User: How can a small helical binder cover a surface where greasy side chains lie among charged ones and exposed backbone? The target is a CENP-V/GFA domain-containing protein from a Gammaproteobacteria bacterium.

Target sequence: MINDRGVQMPKYTGACHCEAWNFQTDFEPMFLYQCNCESCRTLNGSLSIGACYREGEFSFEGGQEVRYDYKGGSGQMMFTSFCPECHVRLAVRPEVLPELVFIPLGIFSDPNFFKRIDLEIWTDTKLDLIHDQNCMDLSVADSGTAERIGAFLAALDTR

Starting binder, 65 residues: MTLEEQKAMLSQKIADAQVEIDDAERKIKEDPNNEEAKERLSKYQDIAFDALAALPQVKAKIKAQ

Co-folded model of the target and the binder:
């Protein structure tokens, strides 16, 4: 690890497909995740792979977002946004954890920014054709309970 | 313990817990009423998720060195 102070900090950049929305951040994600549940697959029309940040660590530069808000399995609202021009999903924000934001990995500009997924959940409903086990640090068949996920996210917030 | 050693310890905790999680999940699929497997699953999921939650701070400290 090298810099003028002995540390090299990675720079992360990305944009939606039409580039009307873009970002830069020097923060590492709190964690990378893949969710294989049916709700996430239909929300994204694909695998749901993303990075978790605190709200203050991540921001887009662009115009007004268009929102799609829905009620998750626990009755909690999930606030999502997407580019009004190209319709790429920009962010997912849980109502009960307003300090966190989840960013789709596909809008990061360099495919080599991230090498491993920290947490994979809902492998019970994973698409059979996906063979990516060797890049997962932890894989679980479901997510336990909403309580366990909530406790995990709260513990991350105290880092 | 150095930060790299802390990172390695947490990563090993997750890997070890994964083995127990896989075994418990298999047993629950074989018998959804297997309460012993459900207890083991909960135990090792707690261990794994706790270790996973601790890793980001350790990684950030390593990058700051």
């Amino acid at each position: 690890m090298i810099n003028d102070r002995g540390v090299q900090m990675p720079k992360y950049t990305g944009a939606c497909h039409c580039e009307a929305w873009n970002f830069q951040t020097d923060f590492e994600p709190m964690f990378l995740y893949q969710c294989n549940c049916e709700s996430c697959r239909t929300l994204n029309g694909s695998l749901s792979i993303g990075a978790c940040y605190r709200e203050g660590e991540f921001s887009f530069e662009g115009g007004q977002e268009v929102r799609y808000d829905y009620k998750g399995g626990s009755g909690q609202m999930m606030f999502t946004s997407f580019c009004p021009e190209c319709h790429v999903r920009l962010a997912v924000r849980p109502e009960v954890l307003p300090e966190l934001v989840f960013i789709p990995l596909g809008i990061f500009s360099d495919p080599n920014f991230f090498k491993r997924i920290d947490l994979e959940i809902w492998t019970d409903t994973k698409l059979d054709l996906i063979h990516d086990q060797n890049c997962m640090d932890l894989s679980v068949a479901d997510s336990g309970t909403a309580e366990r996920i909530g406790a995990f996210l709260a513990a991350l917030d105290t880092r | 313990m150095t930060l790299e050693e802390q990172k390695a310890m947490l990563s090993q905790k997750i890997a070890d817990a994964q083995v127990e999680i896989d075994d418990a999940e298999r047993k629950i699929k074989e018998d959804p009423n297997n309460e012993e497997a459900k207890e083991r699953l909960s135990k090792y999921q707690d261990i794994a998720f706790d270790a996973l939650a601790a890793l980001p701070q350790v990684k950030a400290k390593i990058k700051a060195q």

Expert: It has to bury the greasy groups while leaving the polar ones with partners or water. All structures and binding outcomes here come from computation, not experiment.

User: The first round puts histidine in place of the binder's Ile14, phenylalanine in place of Asp46 and arginine in place of Ala53. These originally meet the target's Leu138, Arg148 and Phe152/Ala155/Leu156, respectively. Can the variant out-bind the start?

Expert: No, it is predicted to fall far short, with no reliable placement on the target. Losing a salt bridge and putting polar groups against greasy ones could both hurt, but the causes cannot be separated.

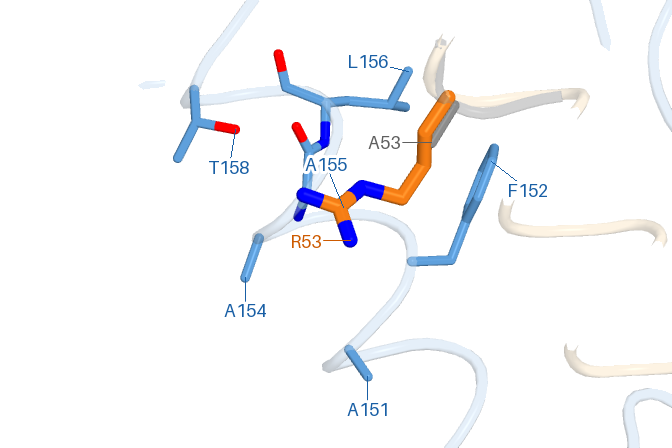
Arginine in place of Ala53, overlaid on the earlier pose near the target's Phe152, Ala155 and Leu156, with the old side chain gray, the new orange and target residues blue. Each close-up shows one of several predicted models, with close polar atoms joined by dashes; the text goes by what most predictions agree on, which may be fewer bonds.

User: Next come valine in place of Glu25, methionine in place of Gln57 and arginine in place of Lys59. Glu25 touches the target's Val140 and hydrogen-bonds to its Ala141 backbone, Gln57 grazes its Arg159, and Lys59 pairs with its Asp118. What happens to engagement?

Expert: It probably weakens. Val25 touches Ala141 without the hydrogen bond, and Met57 rests against Arg159. Arg59 pairs with the target's Asp118 and Asp137 but nears its positive Arg116. The lost bond or the repulsion may outweigh the gains.

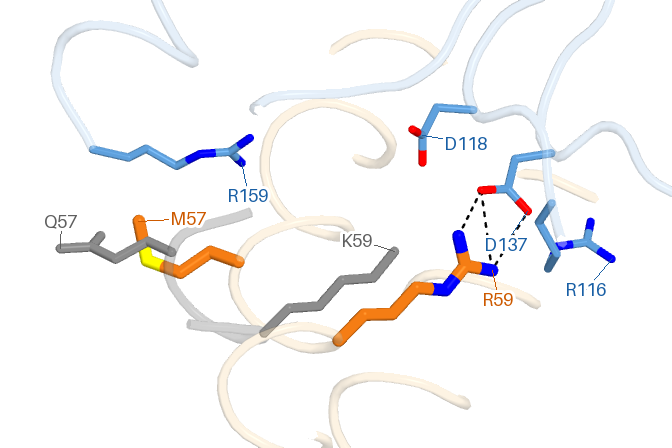
Arginine in place of Lys59 and methionine in place of Gln57, with the target's Arg116, Asp118, Asp137 and Arg159.

User: Take lysine in place of Pro56, which lies against the target's Met30, Leu156 and Arg159. Tighter, looser or the same?

Expert: Tighter, by prediction, so this becomes the working design. Lys56 touches the target's Phe31 and Leu156 and takes over the Asp118 salt bridge from the binder's Lys59. Removing proline, which lacks a backbone NH, may also help the second helix.

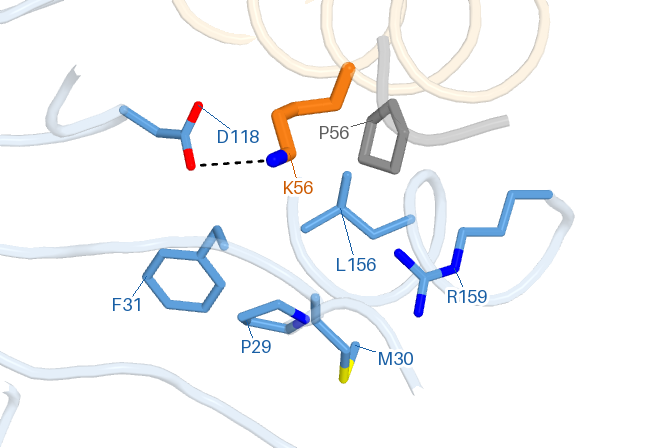
Lysine in place of Pro56, among the target's Met30, Phe31, Asp118 and Leu156.

User: With leucine in place of Lys63, which pairs with the target's Glu28, hydrogen-bonds to its Tyr12 and sits near its Lys11, which way does binding move?

Expert: Neither way in the model, and Lys63 stays. Leucine keeps only contact with Glu28. Relief from Lys11's like charge may offset the lost bonds.

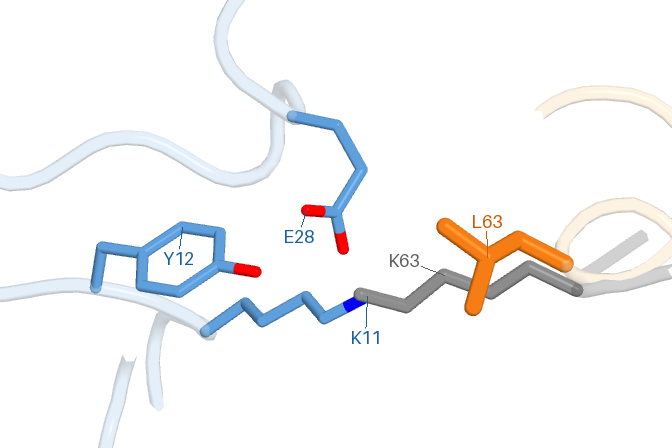
Leucine in place of Lys63, near the target's Lys11, Tyr12 and Glu28.

User: Phe49 nestles among the target's Leu119, Leu138, Arg148, Ile149 and Phe152. Does leucine in place of Phe49 make a stronger or weaker binder?

Expert: A weaker one is expected. Leucine no longer reaches Ile149, suggesting that it underfills this hydrophobic pocket.

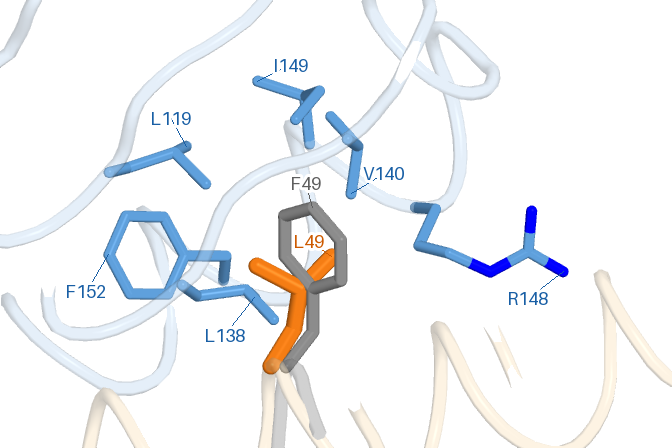
Leucine in place of Phe49, amid the target's Leu119, Leu138, Ile149 and Phe152.

User: Can histidine in place of Ile14 alone, at the contact with the target's Leu138, beat the working design?

Expert: No, predicted binding is much poorer. His14 leaves Leu138 and hydrogen-bonds to the target's Asp137 backbone, apparently a poor exchange for hydrophobic contact.

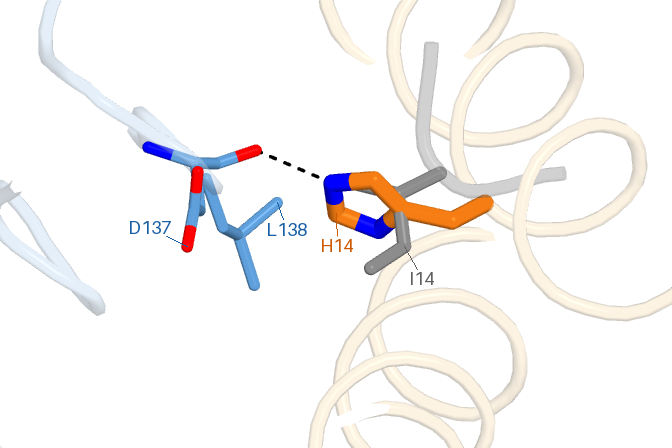
Histidine in place of Ile14, beside the target's Asp137 and Leu138.

User: This round combines threonine in place of Glu25, leucine in place of Ala48 and glutamate in place of Gln57. On the target, Glu25 bonds to the Ala141 backbone, Ala48 touches Leu138, and Gln57 bonds to Thr158 and the Ala155 backbone. What follows for engagement?

Expert: It is probably far weaker, and the model finds no dependable arrangement. Crowding by Leu48 or lost hydrogen bonds are plausible but unconfirmed causes.

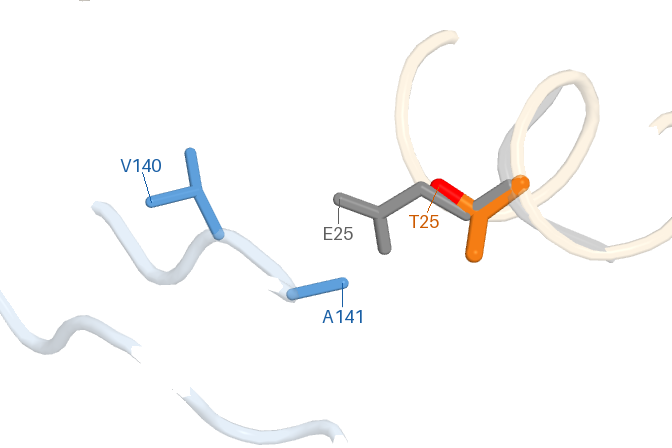
Threonine in place of Glu25, overlaid on the earlier pose by the target's Val140 and Ala141.

User: What is the verdict on tyrosine in place of Leu55, which only brushes the target's Asp137?

Expert: The same predicted binding, so Leu55 stays. Tyrosine also just brushes Asp137, and its extra bulk seems to find nothing to fill.

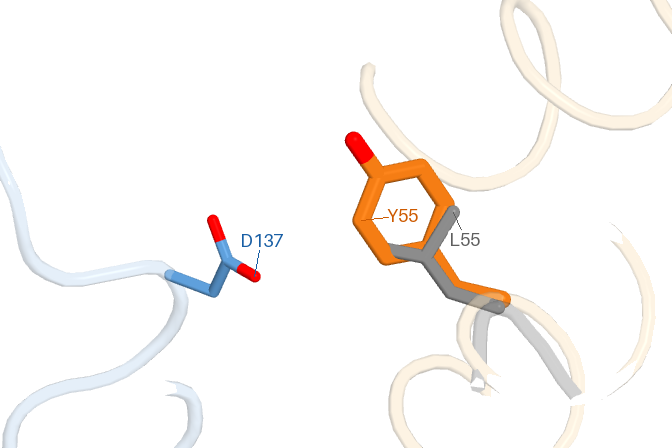
Tyrosine in place of Leu55, near the target's Asp137.

User: Ile21 skims the target's Leu138 and Ser139. Where does methionine in place of Ile21 send binding?

Expert: Downward, as modelled. Met21 settles against the target's Leu138 and Val140, but the binder's Glu25 loses its bond to the target's Ala141 backbone and approaches its negative Asp142. The added packing may come at that neighbour's expense.

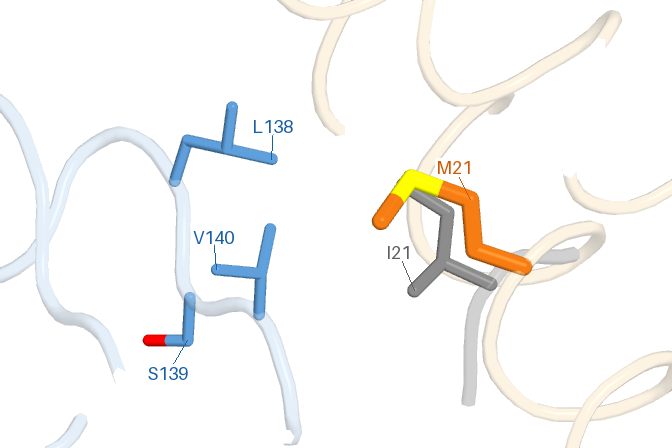
Methionine in place of Ile21, along the target's Leu138, Ser139 and Val140.

User: Now consider glutamate in place of Lys13, phenylalanine in place of Tyr44 and asparagine in place of Gln57. Only Gln57 has steady contacts, bonding to the target's Thr158 and Ala155 backbone. Stronger or weaker?

Expert: Stronger in the prediction, and all three enter the working design. Asn57 keeps the Ala155 bond and trades Thr158 for contact with the target's Leu156. The shorter amide may fit better, though Glu13 and Phe44, still without steady target contacts, could help indirectly.

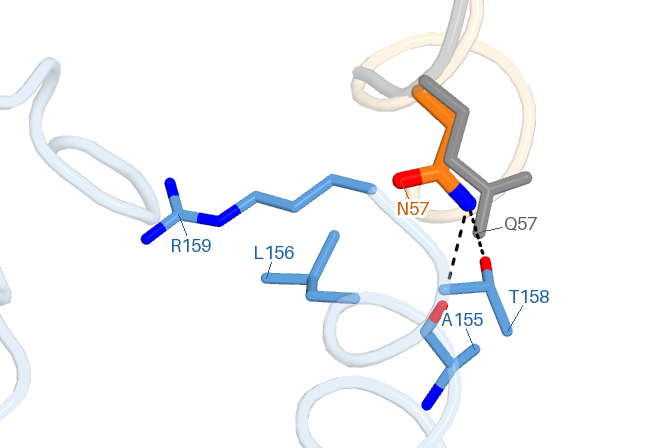
Asparagine in place of Gln57, by the target's Ala155, Leu156 and Thr158.

User: Can valine in place of Ile14, against the target's Leu138, out-bind that design?

Expert: No, they are predicted to tie, and Ile14 stays. Valine still touches Leu138, so a smaller branched hydrophobe seems sufficient.

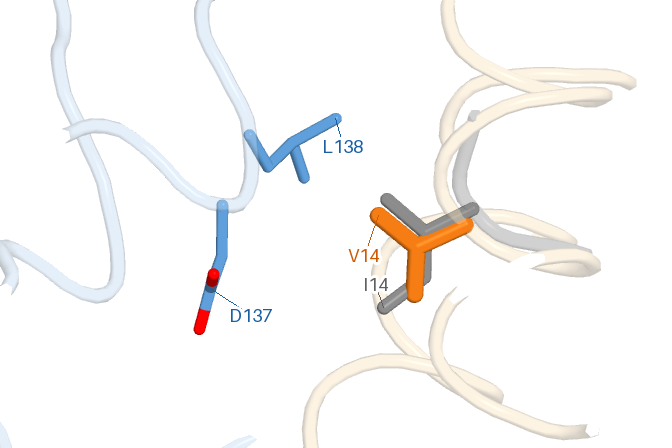
Valine in place of Ile14, beside the target's Asp137 and Leu138.

User: What should I expect from leucine in place of Ile14, arginine in place of Lys56 and phenylalanine in place of Asn57? The old residues meet the target's Leu138, Phe31/Asp118/Leu156 and Ala155/Leu156, respectively.

Expert: Probably weaker engagement. Leu14 keeps Leu138 and adds the target's Asp137. Arg56 abandons Asp118 for the target's Pro29 and Met30 backbone, while Phe57 lies against its Arg159 without the Ala155 bond. Those lost polar links may matter, but no substitution is isolated.

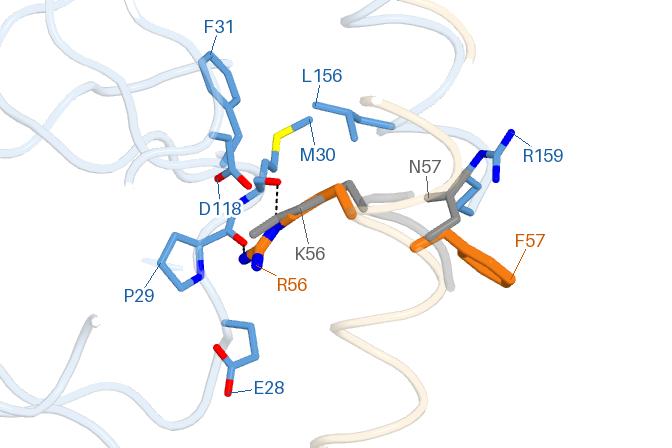
Arginine in place of Lys56 and phenylalanine in place of Asn57, with the target's Pro29, Met30, Asp118, Leu156 and Arg159.

User: And serine in place of Ile14, again at the target's Leu138: tighter or looser?

Expert: Looser, the model says. Like histidine, serine bonds to the target's Asp137 backbone and lets go of Leu138, which supports a need for nonpolar contact here.

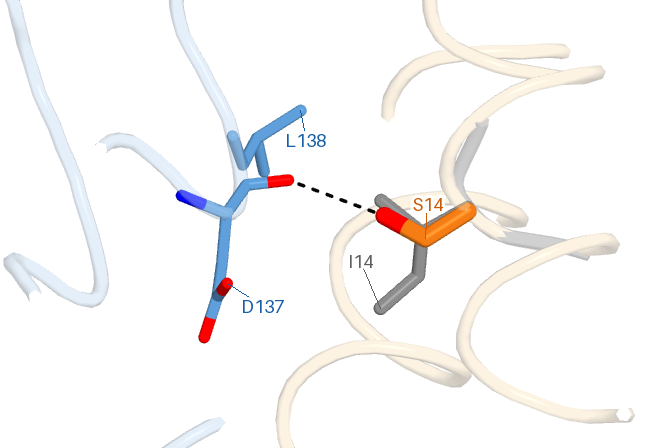
Serine in place of Ile14, beside the target's Asp137 and Leu138.

User: Take glycine in place of Gln18, tyrosine in place of Lys29 and valine in place of Leu41. Gln18 bonds to the target's Ser139 backbone, Lys29 has no steady partner, and Leu41 grazes the target's Asp142. Up or down?

Expert: Predicted binding drops sharply. None of the new residues holds a target contact, and the binder's Glu25 loses the target's Ala141. Glycine is a suspect, since it removes a hydrogen bond and tends to destabilize helices.

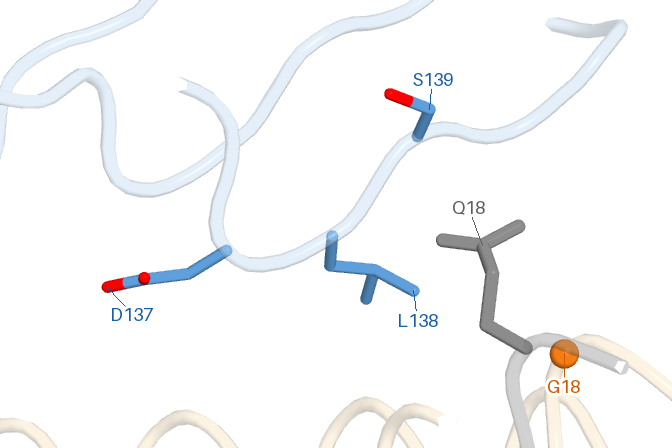
Glycine in place of Gln18, opposite the target's Leu138 and Ser139.

User: Lys56 touches the target's Phe31 and Leu156 and pairs with its Asp118. Is valine in place of Lys56 stronger or weaker?

Expert: Neither; it is computed to be comparable, and lysine stays. Val56 touches Asp118 and Leu156, while the binder's Lys59 resumes the Asp118 salt bridge. The earlier gain may therefore owe more to removing proline than to adding charge.

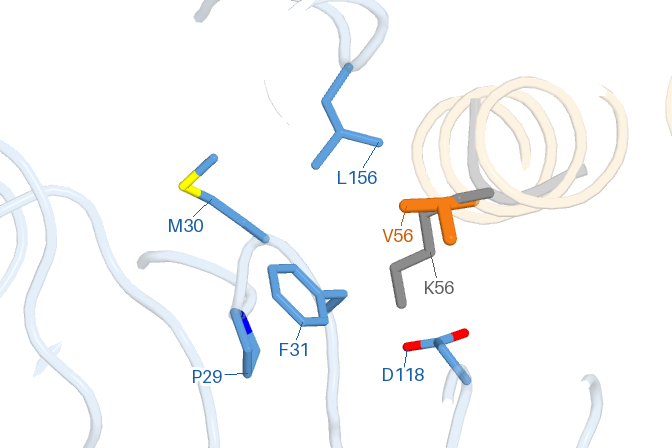
Valine in place of Lys56, near the target's Phe31, Asp118 and Leu156.

User: Can asparagine in place of Gln45, tryptophan in place of Asp46 and valine in place of Ala53 beat the working design? On the target, Gln45 touches Val140 and bonds to Asp142 and Arg148, Asp46 pairs with Arg148, and Ala53 touches Phe152.

Expert: No, the variant is predicted to fall short. Asn45 retains only Arg148, Trp46 lies against the target's Glu147 and Ala151, and Val53 shifts to its Ala155. The binder's Ser42 also loses its bond to Arg148, so a thinner polar network there is a plausible cause.

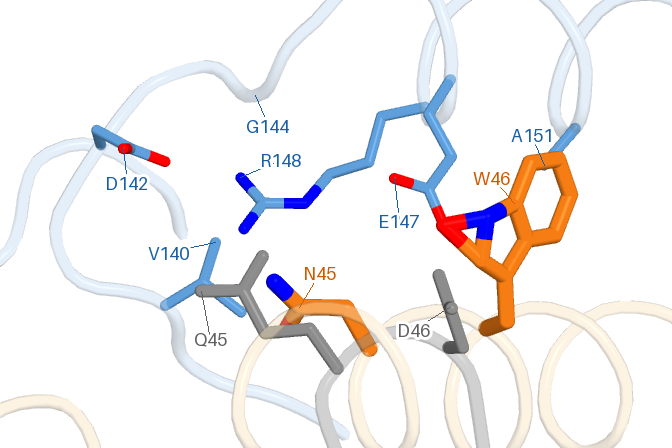
Asparagine in place of Gln45 and tryptophan in place of Asp46, around the target's Asp142, Glu147, Arg148 and Ala151.

User: How does alanine in place of Phe49, now touching the target's Leu119, Leu138, Gly144, Arg148 and Ile149, affect engagement?

Expert: It probably becomes much weaker. Alanine merely grazes the target's Phe152. Together with leucine, this suggests that the emptier the pocket, the greater the penalty.

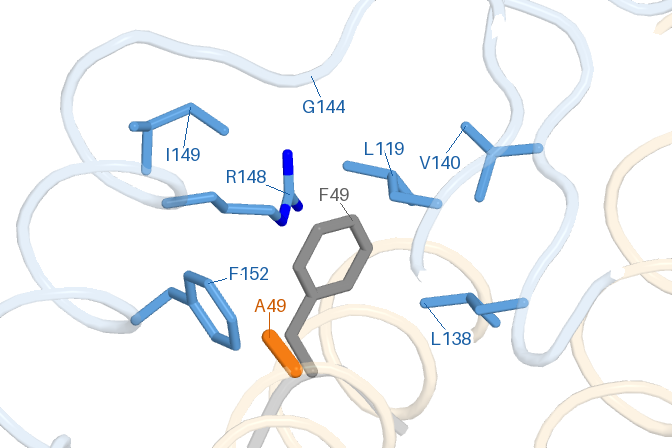
Alanine in place of Phe49, amid the target's Leu119, Leu138, Ile149 and Phe152.

User: What is the verdict on tyrosine in place of Lys29 alone, where lysine has no steady target contact?

Expert: The same by prediction, so Lys29 stays. Tyrosine finds no lasting partner either, which points to Gly18, Val41 or the combination as the source of the earlier drop.

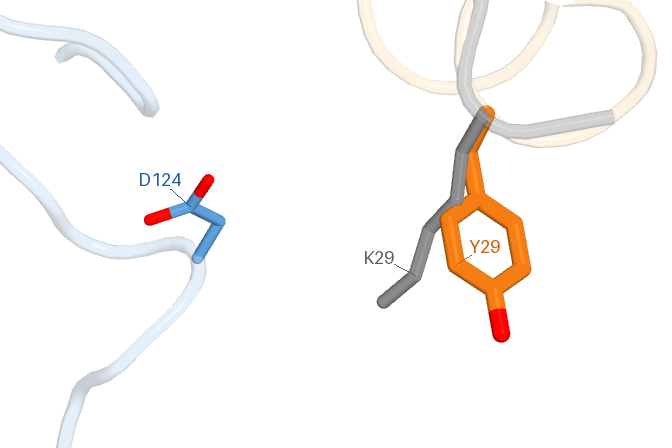
Tyrosine in place of Lys29, with the target's Asp124.

User: Which design comes out best?

Expert: The one carrying Glu13, Phe44, Lys56 and Asn57. It is predicted to bind far better than the start, with a confidently modelled interface.

Final sequence: MTLEEQKAMLSQEIADAQVEIDDAERKIKEDPNNEEAKERLSKFQDIAFDALAALKNVKAKIKAQ

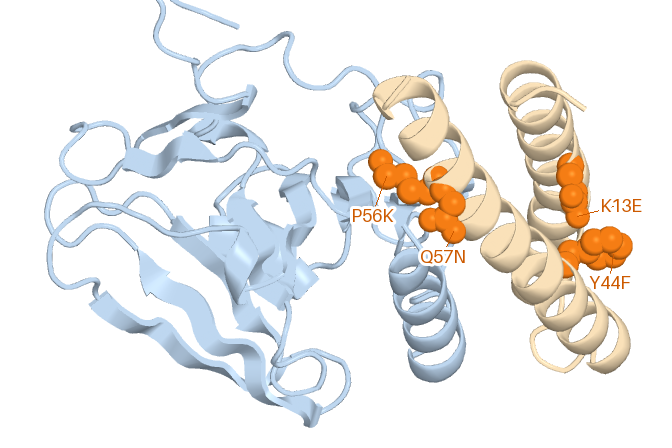
The final complex, with the target pale blue, the binder pale orange and side chains that differ from the start as orange spheres.

User: What does this target want from a binder?

Expert: The predictions favor a large hydrophobic side chain, best seen with phenylalanine, at binder position 49, filling the pocket by the target's Leu119, Leu138 and Ile149. Position 14 needs a branched hydrophobe, isoleucine or valine, against the target's Leu138. At position 56, lysine or valine serves where proline does less well.

With less certainty, since they changed only in groups, the predictions favor keeping the polar rim: the binder's Gln18, Glu25 and Asn57 bonding to target backbone, and its Gln45 and Asp46 holding the target's Arg148. Binder positions 29, 55 and 63 tolerate the substitutions tried. The things to avoid are shrinking position 49, making position 14 polar, and adding packing, as with Met21, that costs a neighbour its hydrogen bond.